The starting design is a 116-residue nanobody lying along exposed strands of FlgC, a flagellar basal-body rod protein from Pseudomonadota. All structures and binding outcomes here are computed predictions, not measurements.

Target: MADIKPVMGAAQAIATSALRAQQSRMRIIAENLANANSTSKTAGGDPYRRQEPVFAAVKVDGGLGVRMTQARPDMSDFKSEYDPGHPSADAKGYVKTPNVDSLIEALDMKEAQRAYEANLNVIETARAMETRTLDLLKR

Starting nanobody: QVQLVESGGGLVQPRGSLRLSCAASGFTISNLAMSWYRQAPGKEREMVSTIYWIRNSTNYSDSVKGRFTISRDNAKNTVYLHMNSLKPEDTAVYYCNAGGDDESPWGQGTQVTVSS

This is the structural model for those sequences.
């Protein structure tokens, strides 16, 4: 009566899409972290601007998955610090620094890693259940 | 099982206000771009507003900018559209979408009618 194969296939497809989305998310977070202190080469210029993933829900084989559609710049204001000796300082002695909060990015990285691992576990469980079902049918 | 359910539509007088809700079930919206679209009779579906997950950044069509406000409540898995200063040209079926393209899920829509 129960149709296990389509249900397990859908769960695997959904989790695979989420896994790939979390990989893309982690790459963006890593770029933000790597550039958290990347100031301008010119006095008074703009520093590195934080990047943010955009996700959409998408239909996958029998269910609803997720896809990263783009990375978009975070248009929040840059930080400003008084440091007149800095090469990037403007005439008033202020340096624009990236709109990246390293603590928030690091927490977001941990969350992305947890989401990645959760989806991997779903895939492994689905494959294990599929293998057991096939073993039962071989008799 | 996977659903977007719009509600809050109705008949309203010009310059009136409505709040639309889009409740998602079967999936989580917290990290998704969420959009409102509308379709008036005889016209193509058009984007109204999009809310992005980071810092609740938003985008609005020129026709609704300043009058409509999109927001989200991730704890309730719900997106809202606050519509103020309504005009007869805002009459349409309003749809919620989880990504802003045809391959993303759509709700069934809620009718908004602005009558004189």
């Amino acid at each position: 009566m129960a149709d296990i194969k389509p249900v397990m296939g859908a769960a695997q497809a959904i989790a695979t899409s989420a896994l790939r989305a979390q990989q893309s998310r982690m790459r963006i977070i890593a770029e933000n972290l790597a550039n958290a202190n990347s100031t301008s080469k010119t006095a008074g210029g703009d520093p590195y601007r934080r990047q943010e993933p955009v996700f959409a829900a998408v239909k996958v084989d029998g269910g609803l998955g997720v896809r990263m559609t783009q990375a978009r710049p975070d248009m929040s204001d840059f930080k400003s610090e008084y440091d007149p000796g800095h090469p990037s300082a403007d005439a008033k002695g202020y340096v624009k620094t990236p709109n990246v909060d390293s603590l928030i990015e690091a927490l977001d990285m941990k969350e992305a890693q947890r989401a990645y691992e959760a989806n991997l576990n779903v895939i492994e469980t689905a494959r294990a259940m599929e293998t057991r079902t096939l073993d039962l049918l071989k008799r | 099982q996977v659903q977007l359910v719009e509600s809050g539509g109705g008949l309203v007088q010009p310059r009136g206000s409505l709040r639309l809700s889009c409740a998602a079930s079967g999936f989580t919206i917290s990290n998704l771009a969420m959009s409102w679209y509308r379709q008036a009779p005889g016209k193509e579906r058009e984007m109204v507003s999009t809310i992005y997950w980071i810092r609740n950044s938003t985008n609005y069509s020129d026709s609704v900018k300043g009058r409509f406000t999109i927001s989200r409540d991730n704890a309730k898995n719900t997106v809202y559209l606050h519509m103020n200063s309504l005009k007869p040209e805002d009459t349409a079926v309003y749809y919620c979408n989880a990504g802003g393209d045809d391959e993303s899920p759509w709700g069934q829509g809620t009718q908004v009618t602005v009558s004189s």

Numbering runs sequentially along each chain, without an antibody scheme. Binder A33 and A98 form backbone hydrogen bonds with target F55 and A57, respectively. Nearby, binder V2, F27, L32 and P105 cover a hydrophobic patch made of target F55, A56, A57 and L64. CDR2 reaches target V54, R72 and D74, while D101 and E103 of CDR3 form salt bridges with target R67.

Each step edits the parent, meaning the best design so far.

Problem: Binder L32, in CDR1, rests on target F55, A56 and A57. Which way does predicted affinity move with L32F?

Solution: Downward, so the parent stays. The variant has no reliable placement; perhaps a rigid ring fits this patch less well than leucine.

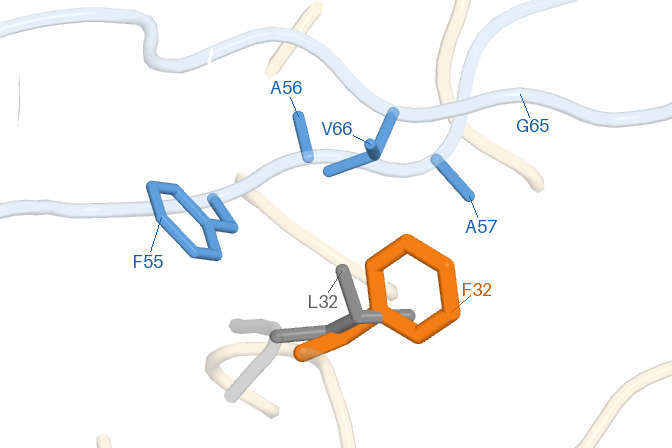
L32F beside target F55, A56 and A57, with the old side chain gray, the new one orange and target residues blue. Dashes in these pictures mark polar contacts in a single prediction; the description keeps to bonds found in a majority of the models.

Problem: Binder A33 and A98 pair with the target backbone, and binder S104 hydrogen-bonds to the backbone of target A57. How should the A33D, A98L, S104A variant rank against the parent?

Solution: Far below it in predicted binding, with no dependable pose. Burying a charge, crowding the strand or losing a hydroxyl could each hurt, but their effects cannot be separated.

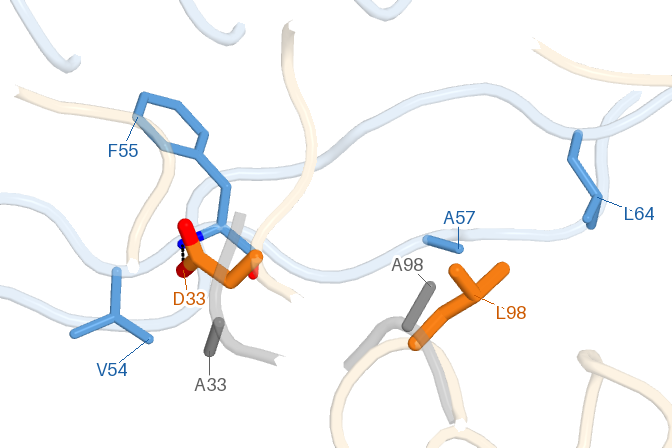
A33D and A98L beside target V54, F55, A57 and L64.

Problem: Binder W53, in CDR2, only grazes target P53. Does W53P make a weaker binder?

Solution: No, predicted binding is about unchanged, and the parent stays. Proline makes no lasting contact, suggesting that the large ring is dispensable.

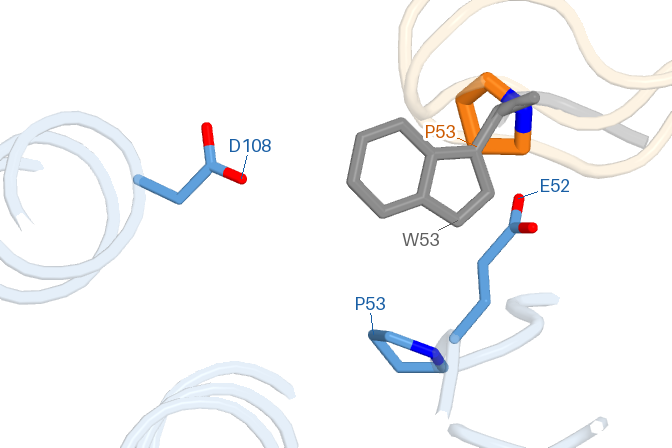
W53P near target E52, P53 and D108.

Problem: Is the interaction likely to be reinforced by W53A, which trims that same lightly touching tryptophan?

Solution: Yes, it is predicted to strengthen, and W53A is carried forward. Alanine makes no lasting contact either, so contacts do not explain the gain. Shedding bulk may help, with proline's backbone constraint cancelling that benefit.

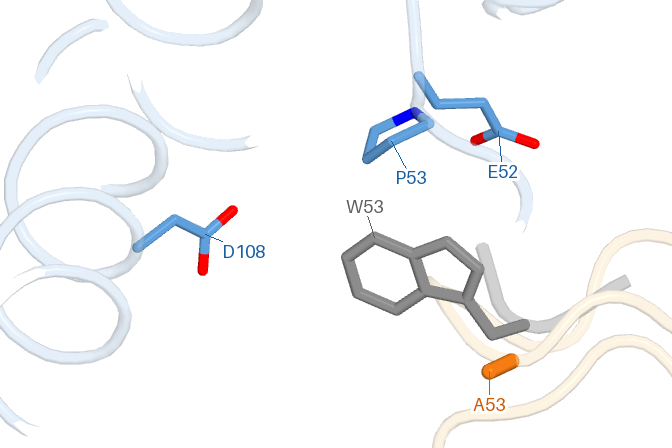
W53A near target E52, P53 and D108.

Problem: In this parent, R55 of CDR2 forms a salt bridge with target E105 but lies near the positive target R50. True or false: the R55H variant binds less tightly.

Solution: False; modelled binding is roughly equal, and R55 stays. Histidine just brushes target R50, E52 and D74. Relief from repulsion may offset the lost bridge.

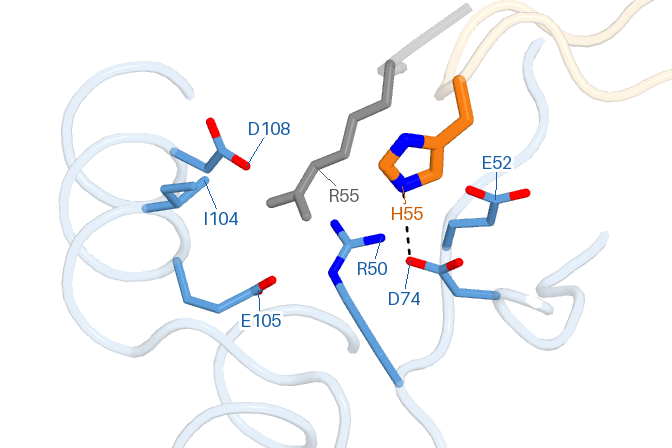
R55H among target R50, E52, D74 and E105.

Problem: Binder F27 touches target L64, binder R55 bridges to target E105, and binder A98 pairs with target A57. Up, down or flat: how do F27W, R55Y and A98I together affect binding?

Solution: Down, in the prediction, and the pose changes. The tryptophan meets target A57, and the tyrosine lies against target R50, D101, I104 and E105, hydrogen-bonding to D101 and E105. The isoleucine makes no consistent contact. Lost backbone pairing may outweigh the additions, though no edit is tested alone.

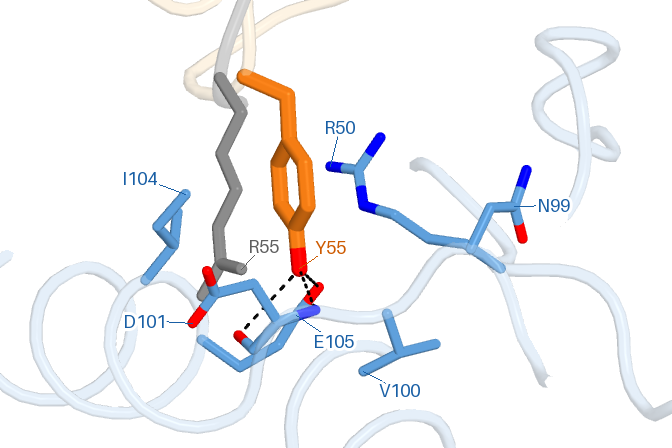
R55Y near target R50, D101, I104 and E105, with the old binder laid onto the new pose.

Problem: Binder G100, in CDR3, has no regular partner on the target. Which way does affinity move with G100I?

Solution: Upward, as predicted for this variant, which becomes the parent. Isoleucine settles against target T69, and binder E103 gains packing and a salt bridge with target R67. These gains plausibly outweigh the lost contacts of binder L32 with target A57 and binder I54 with target P53.

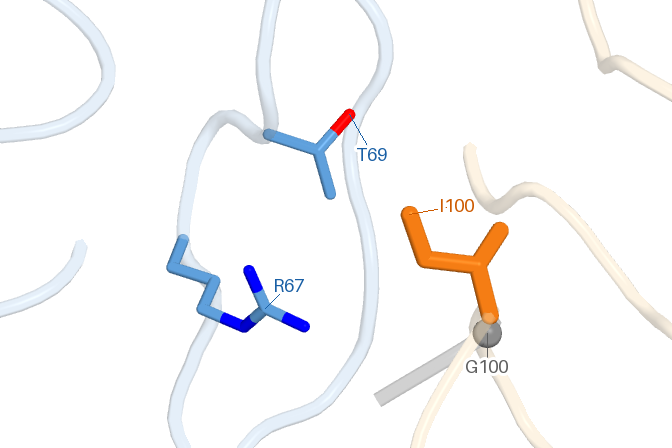
G100I beside target R67 and T69.

Problem: Binder Y52 lies across target V54 and R72, binder R55 now bridges to target D74, and binder E103 engages target R67. Where should the Y52Q, R55Y, E103Y variant rank?

Solution: Far below the parent in computed binding, without a trustworthy pose. Removing aromatic packing and charge pairing together probably costs too much; the share of each edit is unknown.

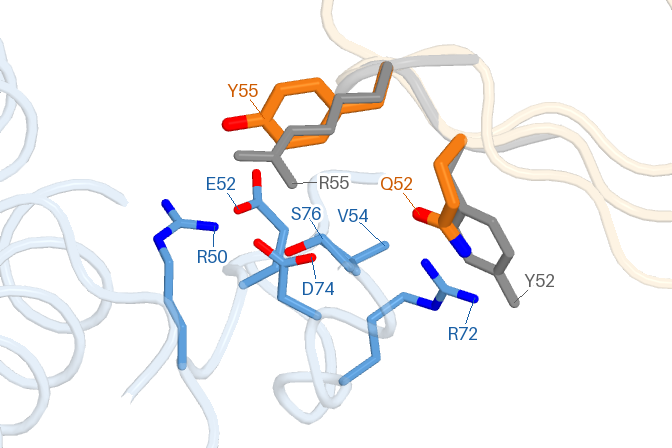
R55Y and Y52Q near target V54, R72 and D74, with the variant laid onto the parent's pose.

Problem: Binder L32 covers target F55 and A56, binder Y52 covers target V54 and R72, and binder G99 skims target A56. Do L32S, Y52G and G99A together make a weaker binder?

Solution: Yes, much weaker by prediction, and no convincing placement emerges. Stripping packing surface from both CDR1 and CDR2 is a plausible cause, although G99A may contribute.

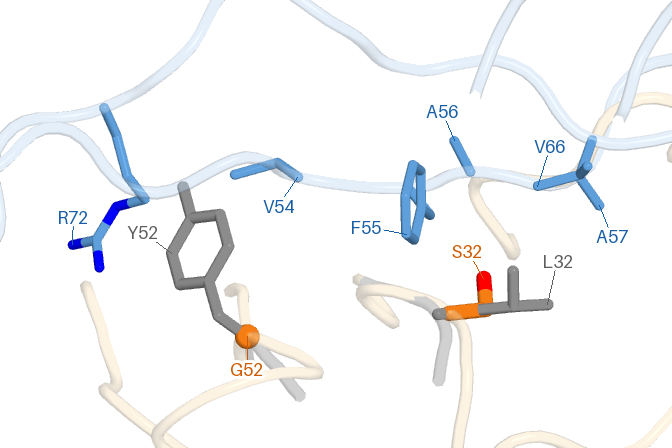
L32S and Y52G near target V54, F55, A56 and R72, with the variant laid onto the parent's pose.

Problem: Binder I29 has no stable contact, binder S57 hydrogen-bonds to target R72, and binder I100 touches target T69. Are I29L, S57K and I100G likely to reinforce the interaction?

Solution: No, they are predicted to undermine it severely. The lysine bridges to target D74 but approaches the like-charged R50. Neither the leucine nor the glycine engages, and binder E103 loses its packing against target R67. Undoing G100I probably explains part of the drop.

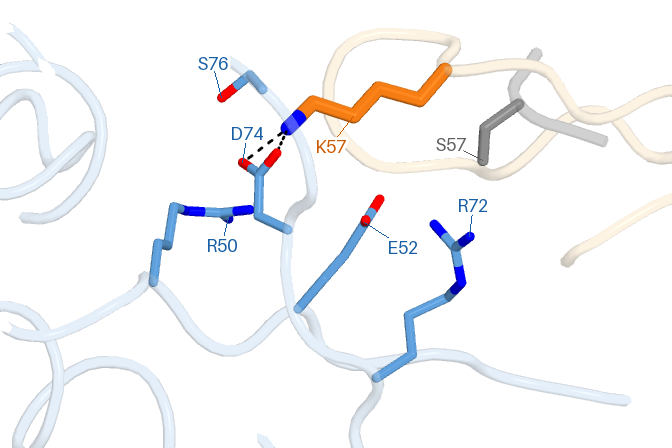
S57K among target R50, R72 and D74.

Problem: Binder S104, in CDR3, hydrogen-bonds to the backbone of target A57. True or false: the S104K variant binds less tightly than the parent.

Solution: True, as modelled. Lysine finds no steady partner, and binder I100 and E103 release target T69 and R67, although binder L32 and I54 gain contacts. Serine's short hydrogen-bonding side chain may hold CDR3 in place.

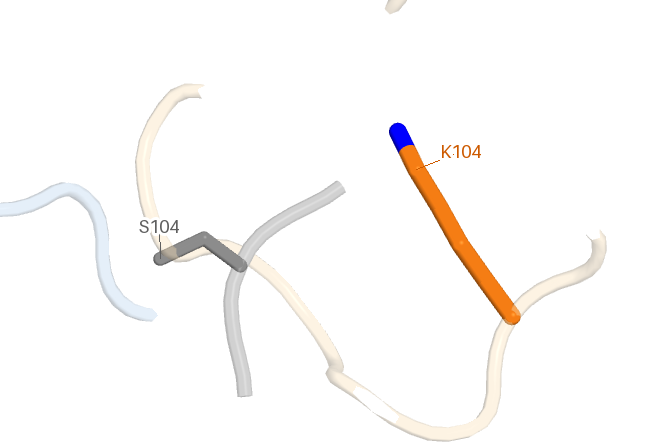
S104K, with the old binder laid onto the new pose and no target residue near enough to draw.

Problem: Binder L32 sits against target F55 and A56. Up, down or flat: how does L32W affect binding?

Solution: Predicted binding goes down. Tryptophan keeps those partners and adds target A57, L64 and V66, while CDR2 contacts shift and binder I54 leaves target E52. The bulk may disturb how the nanobody sits, so a wider footprint need not mean a better fit.

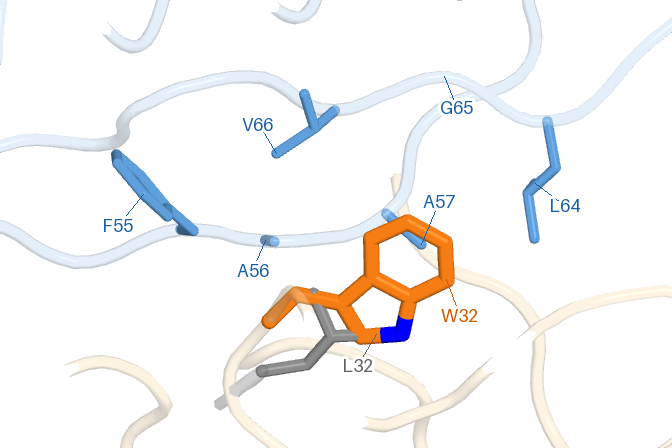
L32W against target F55, A56, A57, L64 and V66.

Problem: Binder I54 touches target E52, binder A98 pairs with target A57, and binder D102 has no settled contact. Which way does affinity move with I54Y, A98M and D102Q?

Solution: Upward in the prediction, and all three are kept. Tyrosine lies against target R50 and E52 and hydrogen-bonds to D74. Methionine preserves the backbone pairing and nestles against target A57 and L64, while glutamine stays unengaged. Flexible methionine may fit better than the branched leucine and isoleucine tried earlier, but no single edit can take the credit.

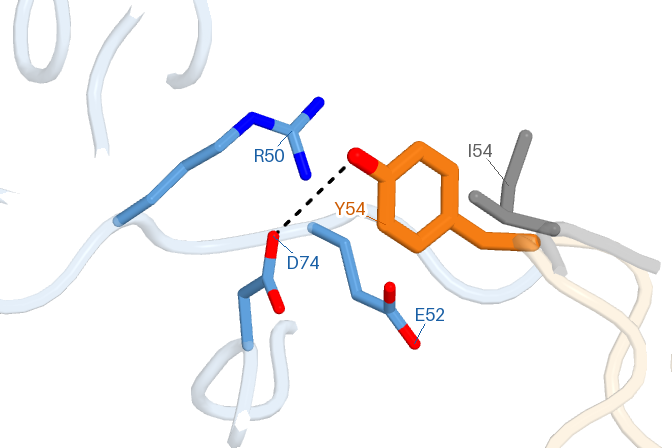
I54Y beside target R50, E52 and D74.

Problem: Binder Y52 still spans target V54 and R72. How should the Y52K variant rank against the parent?

Solution: Below it in expected binding. Lysine retains target V54 and bridges to E52, but binder Y54 and S57 lose their hydrogen bonds to target D74 and R72. The ring may support this network better than a flexible positive chain does.

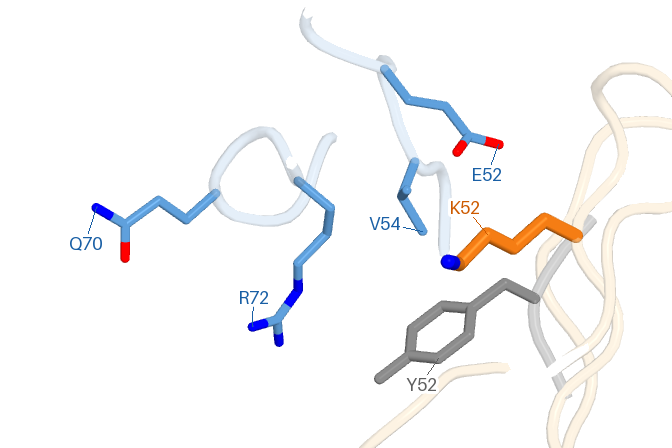
Y52K among target E52, V54 and R72.

Problem: Binder L32 remains on target F55 and A56. Does L32K make a weaker binder?

Solution: Yes, far weaker as computed, with no credible pose. This hydrophobic patch probably offers nothing to compensate for burying a charge.

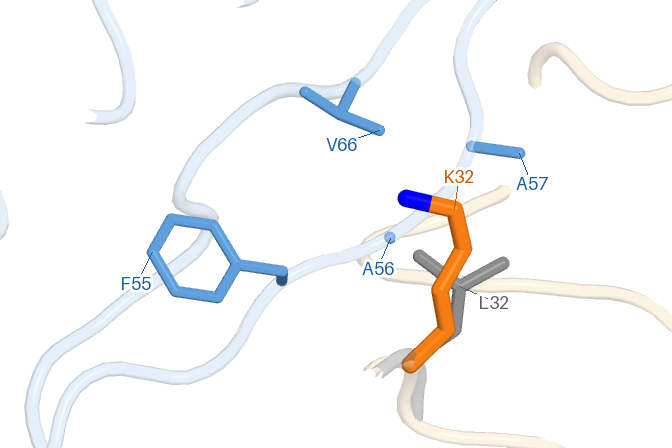
L32K near target F55, A56, A57 and V66, with the variant laid onto the parent's pose.

Problem: Binder P105, in CDR3, presses against target A57 and L64. Is P105M likely to reinforce the interaction?

Solution: No, it is predicted to weaken. Methionine scarcely reaches target L64, and binder Y54 trades target R50, E52 and D74 for R25, P53 and F55. Proline's compact, rigid ring may help position the wider interface.

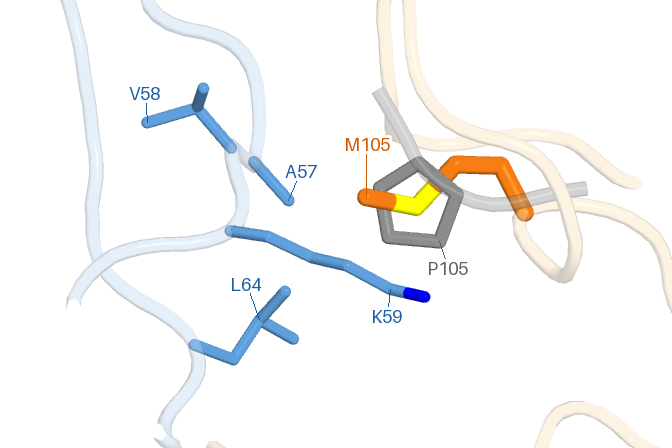
P105M near target A57, V58, K59 and L64.

The best design carries W53A, I54Y, A98M, G100I and D102Q. Its predicted binding is far better than the start's, and its interface is modelled with moderate confidence.

Final nanobody: QVQLVESGGGLVQPRGSLRLSCAASGFTISNLAMSWYRQAPGKEREMVSTIYAYRNSTNYSDSVKGRFTISRDNAKNTVYLHMNSLKPEDTAVYYCNMGIDQESPWGQGTQVTVSS

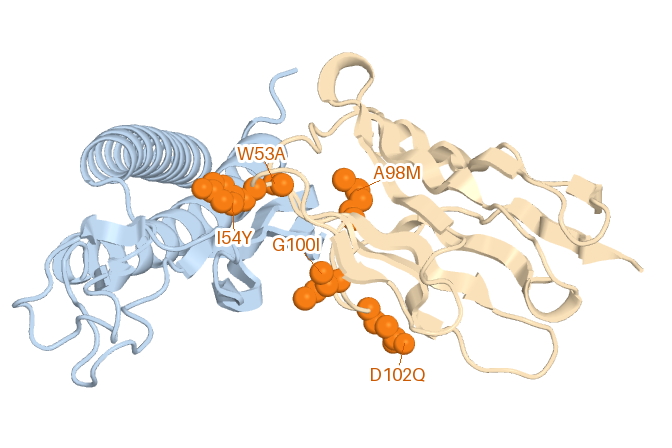
The final complex, with the target pale blue, the binder pale orange and side chains changed from the start as orange spheres.

The predictions favor a binder that pairs its backbone at positions 33 and 98 with target F55 and A57, supported by a small hydrogen-bonding serine at 104. Around this pairing they favor well-fitted hydrophobic side chains: leucine at 32, proline at 105 and isoleucine at 100, with binder V2, F27 and M98 gathered around target L64.

On the charged surface, the favored design places tyrosine at 52 against target V54 and R72, serine at 57 toward target R72, and acidic residues at 101 and 103 beside target R67. Alanine suits position 53. Tyrosine at 54 reaches target R50, E52 and D74, though its benefit, like that of M98, is seen only in combination.

The predictions disfavor aromatic bulk or lysine at 32, lysine at 52 or 104, and methionine at 105. New contacts are best judged alongside the existing ones they displace.